# Nanobody recognition of a Sebaldella Pleckstrin homology domain

The target is a bacterial Pleckstrin homology domain-containing protein from Sebaldella.

Target sequence: MKETIVARIRGLKESNPELFKDKVEFLMVEDEELLRTYQTSKEIIILTTKRIIFVEILGMTGKTQEYRSISYSRINSFSVETAGTFDFESKVRLWIFDSGVYELEFAKNTDIKPLLRIIGRNSL

Starting nanobody, numbered sequentially rather than by an antibody scheme: QVQLVESGGGLVQAGGSLRLSCAASGSITNIFAMGWYRQAPGKERELVAAILDDGRTLYADSVKGRFTISRDNAKNTVYLQMNSLKPEDTAVYYCNFVLLSREPGVEIFRIYWGKGTPVTVSS

The two are predicted to dock like this:
Amino acid sequence: MKETIVARIRGLKESNPELFKDKVEFLMVEDEELLRTYQTSKEIIILTTKRIIFVEILGMTGKTQEYRSISYSRINSFSVETAGTFDFESKVRLWIFDSGVYELEFAKNTDIKPLLRIIGRNSL
Amino acid sequence: QVQLVESGGGLVQAGGSLRLSCAASGSITNIFAMGWYRQAPGKERELVAAILDDGRTLYADSVKGRFTISRDNAKNTVYLQMNSLKPEDTAVYYCNFVLLSREPGVEIFRIYWGKGTPVTVSS
């Protein structure tokens, strides 16, 4: 069975979640808190207490953004592929029910353990 | 495709008022939120006010009691009434519209931004 790749993001590094509080406030629900963010120059991954949000800047002008909101309960499974330890480049795959696969590749020395713990804790 | 046009900015003395408008054109369905943001020179863009599809409003602490967001659903237009303006309100003001669509397992929020309208508050 083929698994459709919905997104492939490379070069992710952790960023400061405080920089995004105002940007996401409009879609936050009761008791939802911003936990961790990872980003590239054009993509952002936001982990909250309830969901993972993938943000992409669209179009040549940058005037359009797309936020893809996925509840942790929709993550069927995930895998982690590393070149040794988590201190090196790592690849995380998320299998999302009815959607497809998100491939996330993290730059060297990016600590992905918090991301893995958040996903593992909330997808059970 | 959605296009946003802001209007109503300009130069005003401290203590004065301005009303910003932002009208959306194109195919507009499932509006989740409309908002106003501002960016002063050398600062990050910050939320000023938002109005959600259920009618809830959000305001930055710095503008509460002075600014009021409202919408006209028939015209796909959002407004920002800015009263008791201060020099620190000087910025470029941007509107946005957030449209929601749903795919299996995914909620998709598309955010469209206007070009911005400058507001200068002189002392």

All structures and binding outcomes here are computed predictions, not laboratory measurements.

Step 1. Binding under two CDR3 changes, P to W at position 104 and I to V at position 111, is predicted to be impaired. The binder's I111 lies against target F26 and Y67. The shorter valine keeps Y67 and a backbone hydrogen bond to target Q65, but no longer reaches F26. W104 trades target D98 for S99, and the salt bridge from binder E103 to target R68 disappears. Either change could be responsible, and the starting design stays.

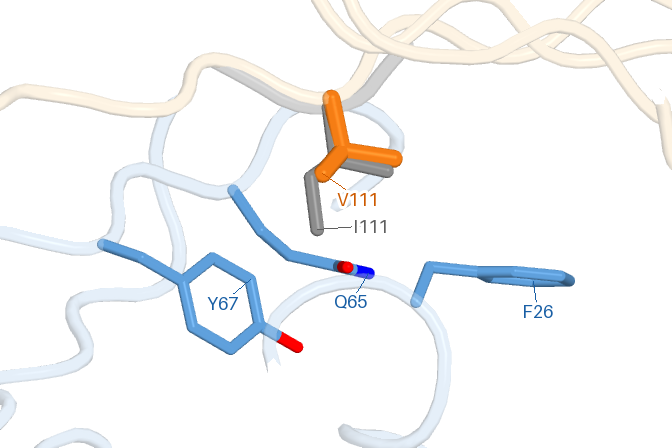
I to V at position 111 beside target F26, Q65 and Y67, with the old side chain gray, the new one orange and target residues blue. Only one of the repeated predictions is pictured each time, with dashes for its possible hydrogen bonds; some don't hold up in repeat predictions, and the text doesn't count them.

Step 2. What V to W at position 106 and R to K at position 110, both in CDR3, are predicted to do to binding is strengthen it. V106 touches only target R68 and I70. Tryptophan extends to F54, S69, I96 and Y102 as well, and hydrogen bonds to S99. Binder E107 gains a salt bridge to target R51, while K110 gives up the arginine's bridge to target E66. Covering a broad, partly hydrophobic patch with the indole ring is the likely benefit, though it is not tested alone. Both changes are carried forward.

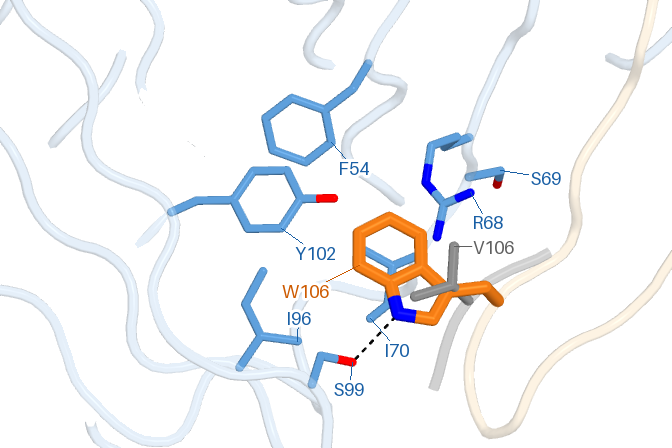
V to W at position 106 with target F54, R68, S69, I70, I96, S99 and Y102.

Step 3. The binder bearing L to N at position 52, in CDR2, and E to R at position 103, in CDR3, is predicted to engage the target far less tightly than the best design so far. No reliable bound arrangement emerges. Beforehand, L52 grazes target F26 and E103 pairs with target R68. Setting one arginine against another may be repulsive, and asparagine may suit the aromatic F26 poorly. Neither change is kept.

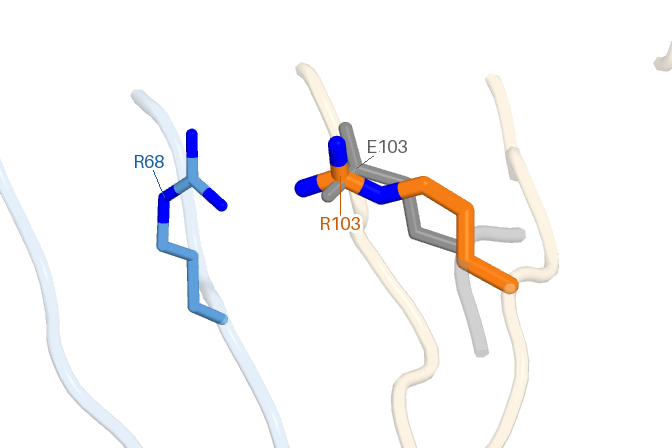
E to R at position 103 near target R68.

Step 4. As a result of F to Y at position 32, in CDR1, and W to V at position 106, predicted affinity is lost. Valine falls back to touching only target R68 and I70, consistent with a need for a large ring here. Y32 still meets the target's helical F26 but lets go of neighboring L27, and binder L47 loses its contacts with target D22. The design from step 2 stands.

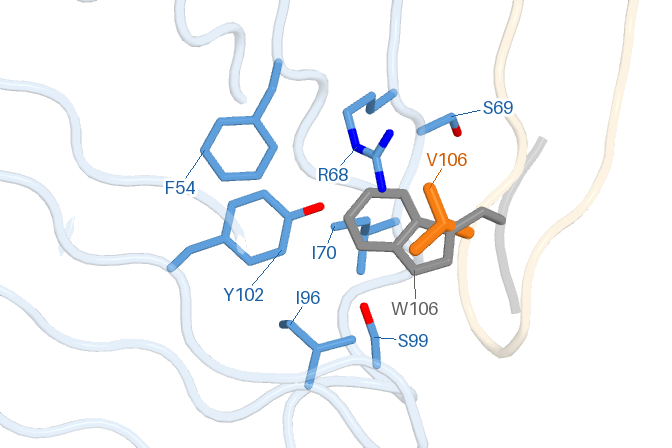
W to V at position 106 with target F54, R68, I70, I96, S99 and Y102.

Step 5. If the binder takes on F to Y at position 32 and I to A at position 111, its predicted engagement is severely impaired. Y32 hydrogen bonds to the backbone of target F26 but again misses L27. A111 retains the backbone bond to target Q65 while losing the side-chain contacts with F26 and Y67. Since Y32 also appears in the milder loss of step 4, stripping the hydrophobic side chain from 111 seems especially costly. Both changes are dropped.

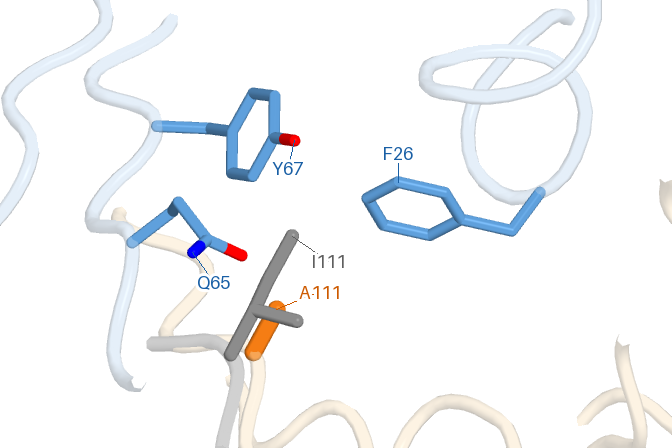
I to A at position 111 with target F26, Q65 and Y67.

Step 6. Carrying E to I at position 107 and I to V at position 111, the binder is expected to attach far less firmly. Its place on the target becomes uncertain. Until then, E107 holds both a salt bridge to target R51 and a backbone bond to target S69, and isoleucine cannot supply the charge. V111 accompanies a smaller loss in step 1, so a hydrophobic residue at 107 may be the greater problem. The pair is rejected.

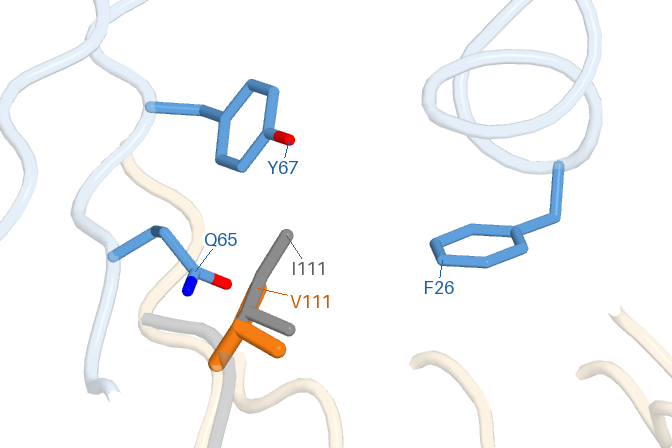
I to V at position 111 with target F26, Q65 and Y67.

Step 7. Binding under L to I at position 52 and Y to W at position 112, in CDR3, is predicted to improve. Where leucine only brushes target F26, isoleucine settles against it, perhaps because its branch lies closer to the backbone. W112 rests on target T64 as the tyrosine does, but offers a broader ring. Binder R56 also gains a hydrogen bond to the backbone of target M28. The credit cannot be divided, and both changes join the best design so far.

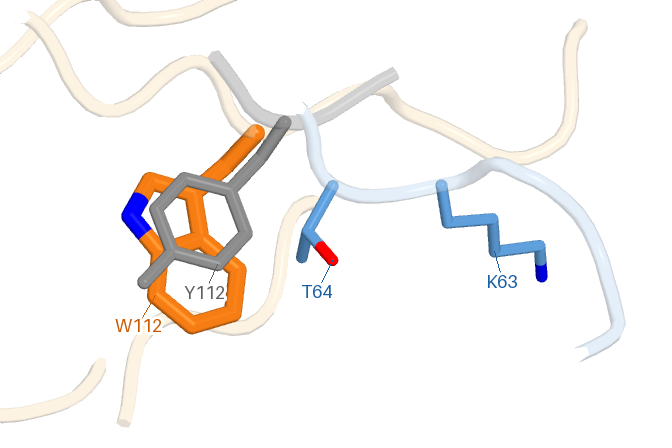
Y to W at position 112 beside target K63 and T64.

Step 8. What F to G at position 32 and F to L at position 109, in CDR3, are predicted to do to binding is weaken it greatly. No dependable complex is found. Both phenylalanines normally contact target F26 and L27, and F109 also lies against target Y67 and bonds to its backbone. Removing the rings together probably leaves this hydrophobic patch poorly covered. Both phenylalanines stay.

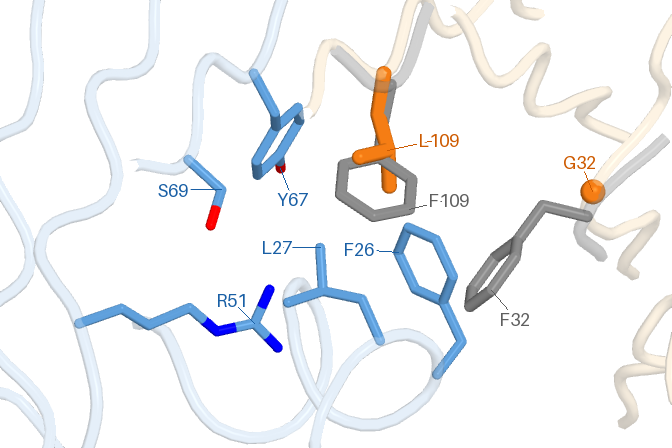
F to L at position 109 and F to G at position 32 with target F26, L27 and Y67.

Step 9. The binder bearing W to Q at position 106 and E to N at position 107 is predicted to engage the target less tightly than the best design so far. Glutamine preserves the hydrogen bond to target S99, but of the surface tryptophan covers it keeps only I70. N107 holds the backbone bond to target S69 and loses the bridge to R51. Hydrogen bonds apparently cannot replace the ring and the charge together, and neither change is adopted.

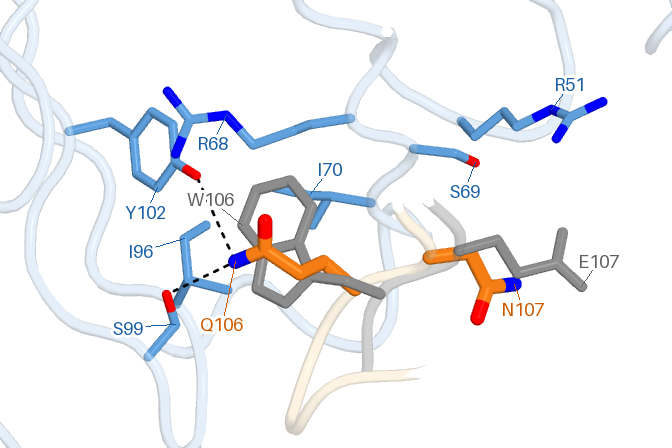
W to Q at position 106 and E to N at position 107 with target R51, S69, I70 and S99.

Step 10. As a result of D to N at position 53, in CDR2, and P to G at position 104, predicted affinity is gained. Neither residue at 53 has a lasting contact with the target. P104 skims target R74, D98 and S99, and glycine only R74. Binder W113 picks up target L58, while several contacts vanish, including the bridge from binder E103 to target R68. The contacts do not explain the gain, although glycine may let the loop relax. Both changes are carried forward.

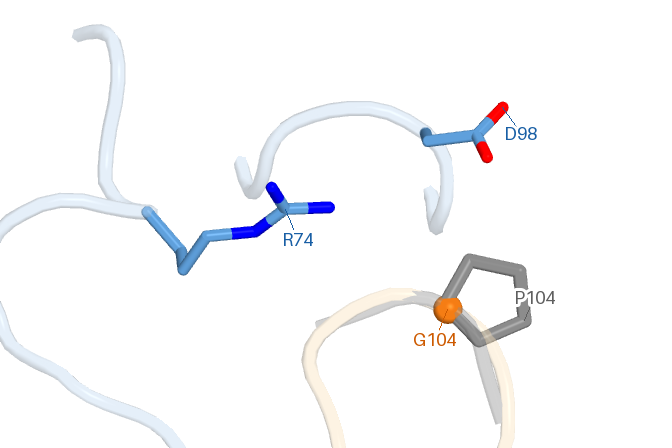
P to G at position 104 near target R74 and D98.

Step 11. If the binder takes on W to Y at position 106 and I to S at position 111, its engagement will likely be greatly impaired. The prediction yields no trustworthy placement. Serine puts a small polar group where isoleucine meets target F26 and Y67, which may repeat the difficulty seen with alanine. The smaller ring at 106 cannot be judged separately. The design from step 10 stands.

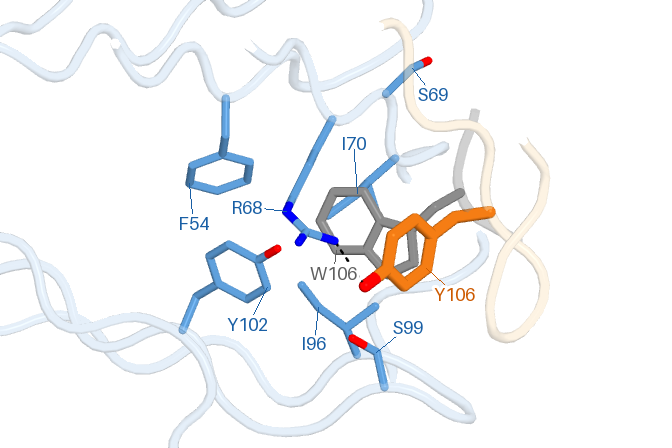
W to Y at position 106 with target F54, R68, I70, I96, S99 and Y102.

Step 12. Carrying W to F at position 106 and I to V at position 111, the binder is expected to attach less firmly. Phenylalanine reaches the same target residues as tryptophan but lacks the ring NH to hydrogen bond with S99. V111 again falls short of target F26, and binder E107 loses target R51. New backbone bonds from binder G105 to target F97 and S99 evidently do not compensate. Neither change is kept.

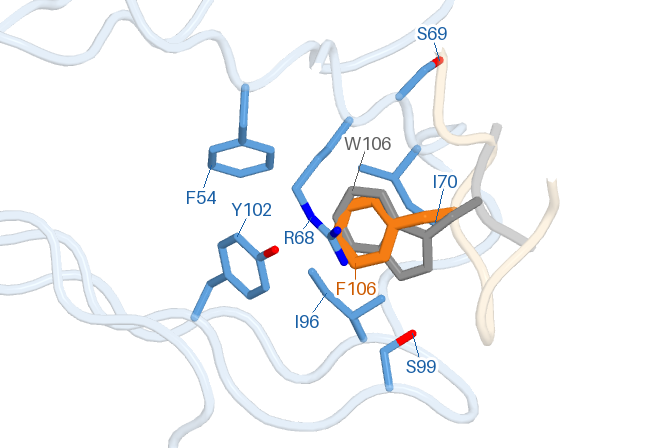
W to F at position 106 with target F54, R68, I70, I96, S99 and Y102.

Step 13. Binding under F to N at position 32 and W to I at position 106 is predicted to be strongly impaired. N32 makes only glancing contact with target F26 and none with L27, while I106 retains just target I70. Binder W113 also loses its hold on target L58 and Q65. Thinning two separate hydrophobic contacts at once plausibly explains the size of the loss. Both changes are discarded.

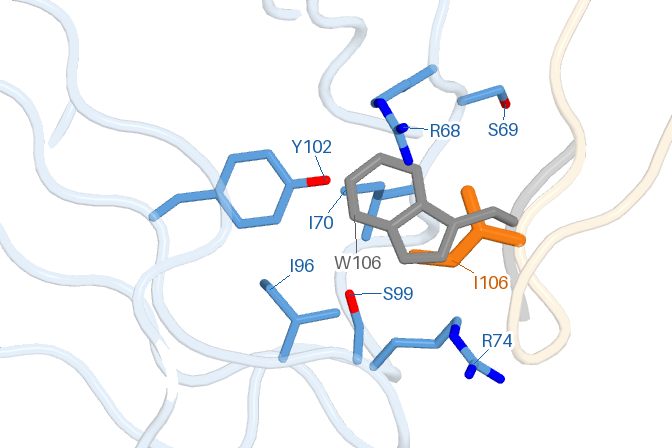
W to I at position 106 with target R68, I70, I96, S99 and Y102.

Step 14. What W to I at position 106 and I to V at position 111 are predicted to do to binding is weaken it. Here I106 touches target R68, I70, S99 and Y102, but misses F54 and I96. V111 lacks target F26, and the bridge from binder E107 to target R51 is absent. With I106 common to this step and the last, N32 appears more damaging than V111. The best design so far is unchanged.

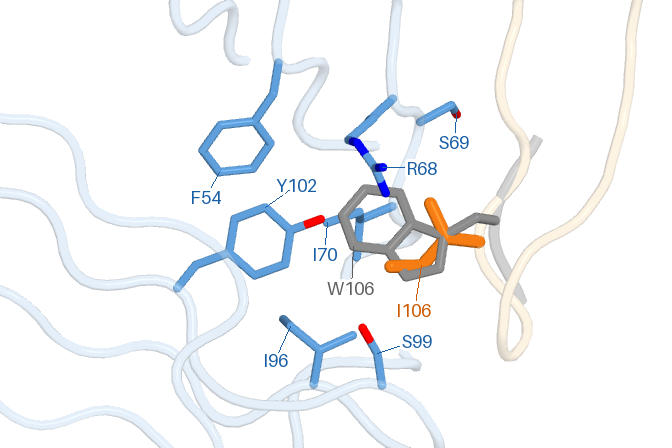
W to I at position 106 with target F54, R68, I70, I96, S99 and Y102.

Step 15. The binder bearing F to Y at position 32 and I to M at position 52 is predicted to engage the target far less tightly than the best design so far. Yet Y32 keeps target F26 and L27, M52 keeps F26, and only the contact of binder W113 with target L58 is lost. So small a difference does not account for the result. Tyrosine's hydroxyl or methionine's flexibility may be unwelcome on this patch. Neither is adopted.

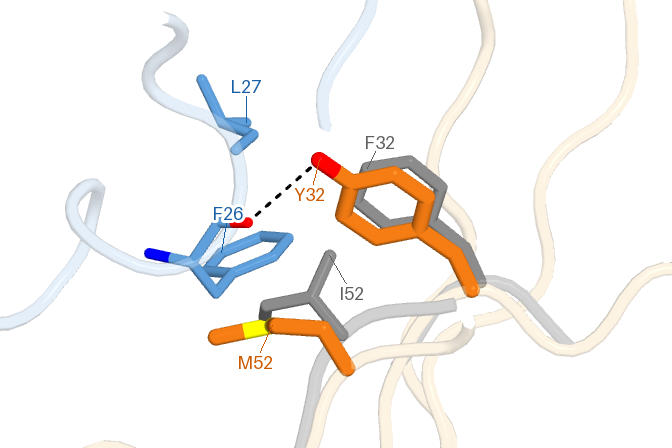
F to Y at position 32 and I to M at position 52 with target F26 and L27.

Step 16. As a result of G to Y at position 105 and I to F at position 108, both in CDR3, predicted affinity is lost. Y105 lies against target R74 and F97, where glycine has only fleeting contacts. F108 adds target R68 to the E66 contact that isoleucine makes. These added contacts offer no explanation for the loss, though the loop may need glycine's freedom at 105. Both changes are dropped.

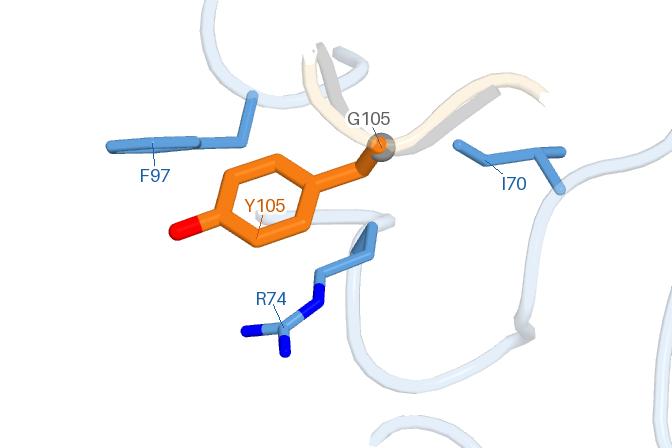
G to Y at position 105 with target I70, R74 and F97.

The best design overall comes from step 10. It carries I52, N53, G104, W106, K110 and W112, has a confidently modelled interface, and is predicted to bind far better than the starting nanobody.

Final sequence: QVQLVESGGGLVQAGGSLRLSCAASGSITNIFAMGWYRQAPGKERELVAAIINDGRTLYADSVKGRFTISRDNAKNTVYLQMNSLKPEDTAVYYCNFVLLSREGGWEIFKIWWGKGTPVTVSS

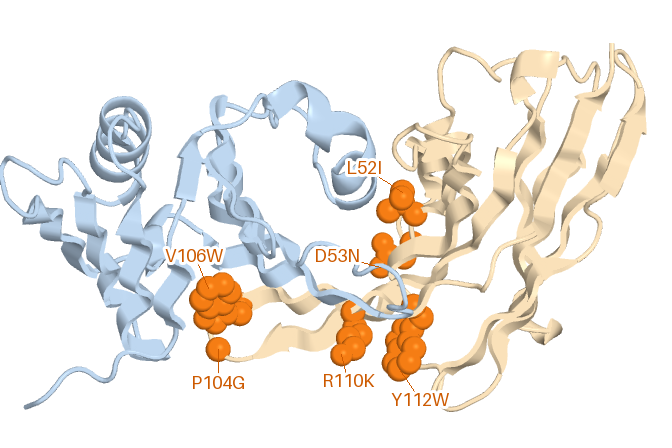
The whole final complex, with the target pale blue, the binder pale orange and the side chains that differ from the start as orange spheres.

The predictions favor a binder that runs along the target's strand, with backbone bonds from binder positions 107, 109, 111 and 113 to target S69, Y67, Q65 and K63. Around target F26, L27 and Y67 they favor hydrophobic side chains: phenylalanine at 32 and 109, and isoleucine at 52 and 111. Toward target F54, I70, I96 and Y102 they favor tryptophan at 106, which combines broad coverage with a hydrogen bond to S99. Glutamate at 107 complements target R51, and tryptophan at 112 is compatible with target T64.

Because the changes come in pairs, each preference is an inference. The predictions argue against shortening 111, replacing 106 with anything smaller, putting polar groups or glycine at 32, and removing the charge at 107. They also give no support to arginine at 103 or to added bulk at 104, 105 and 108, even where that bulk makes new contacts.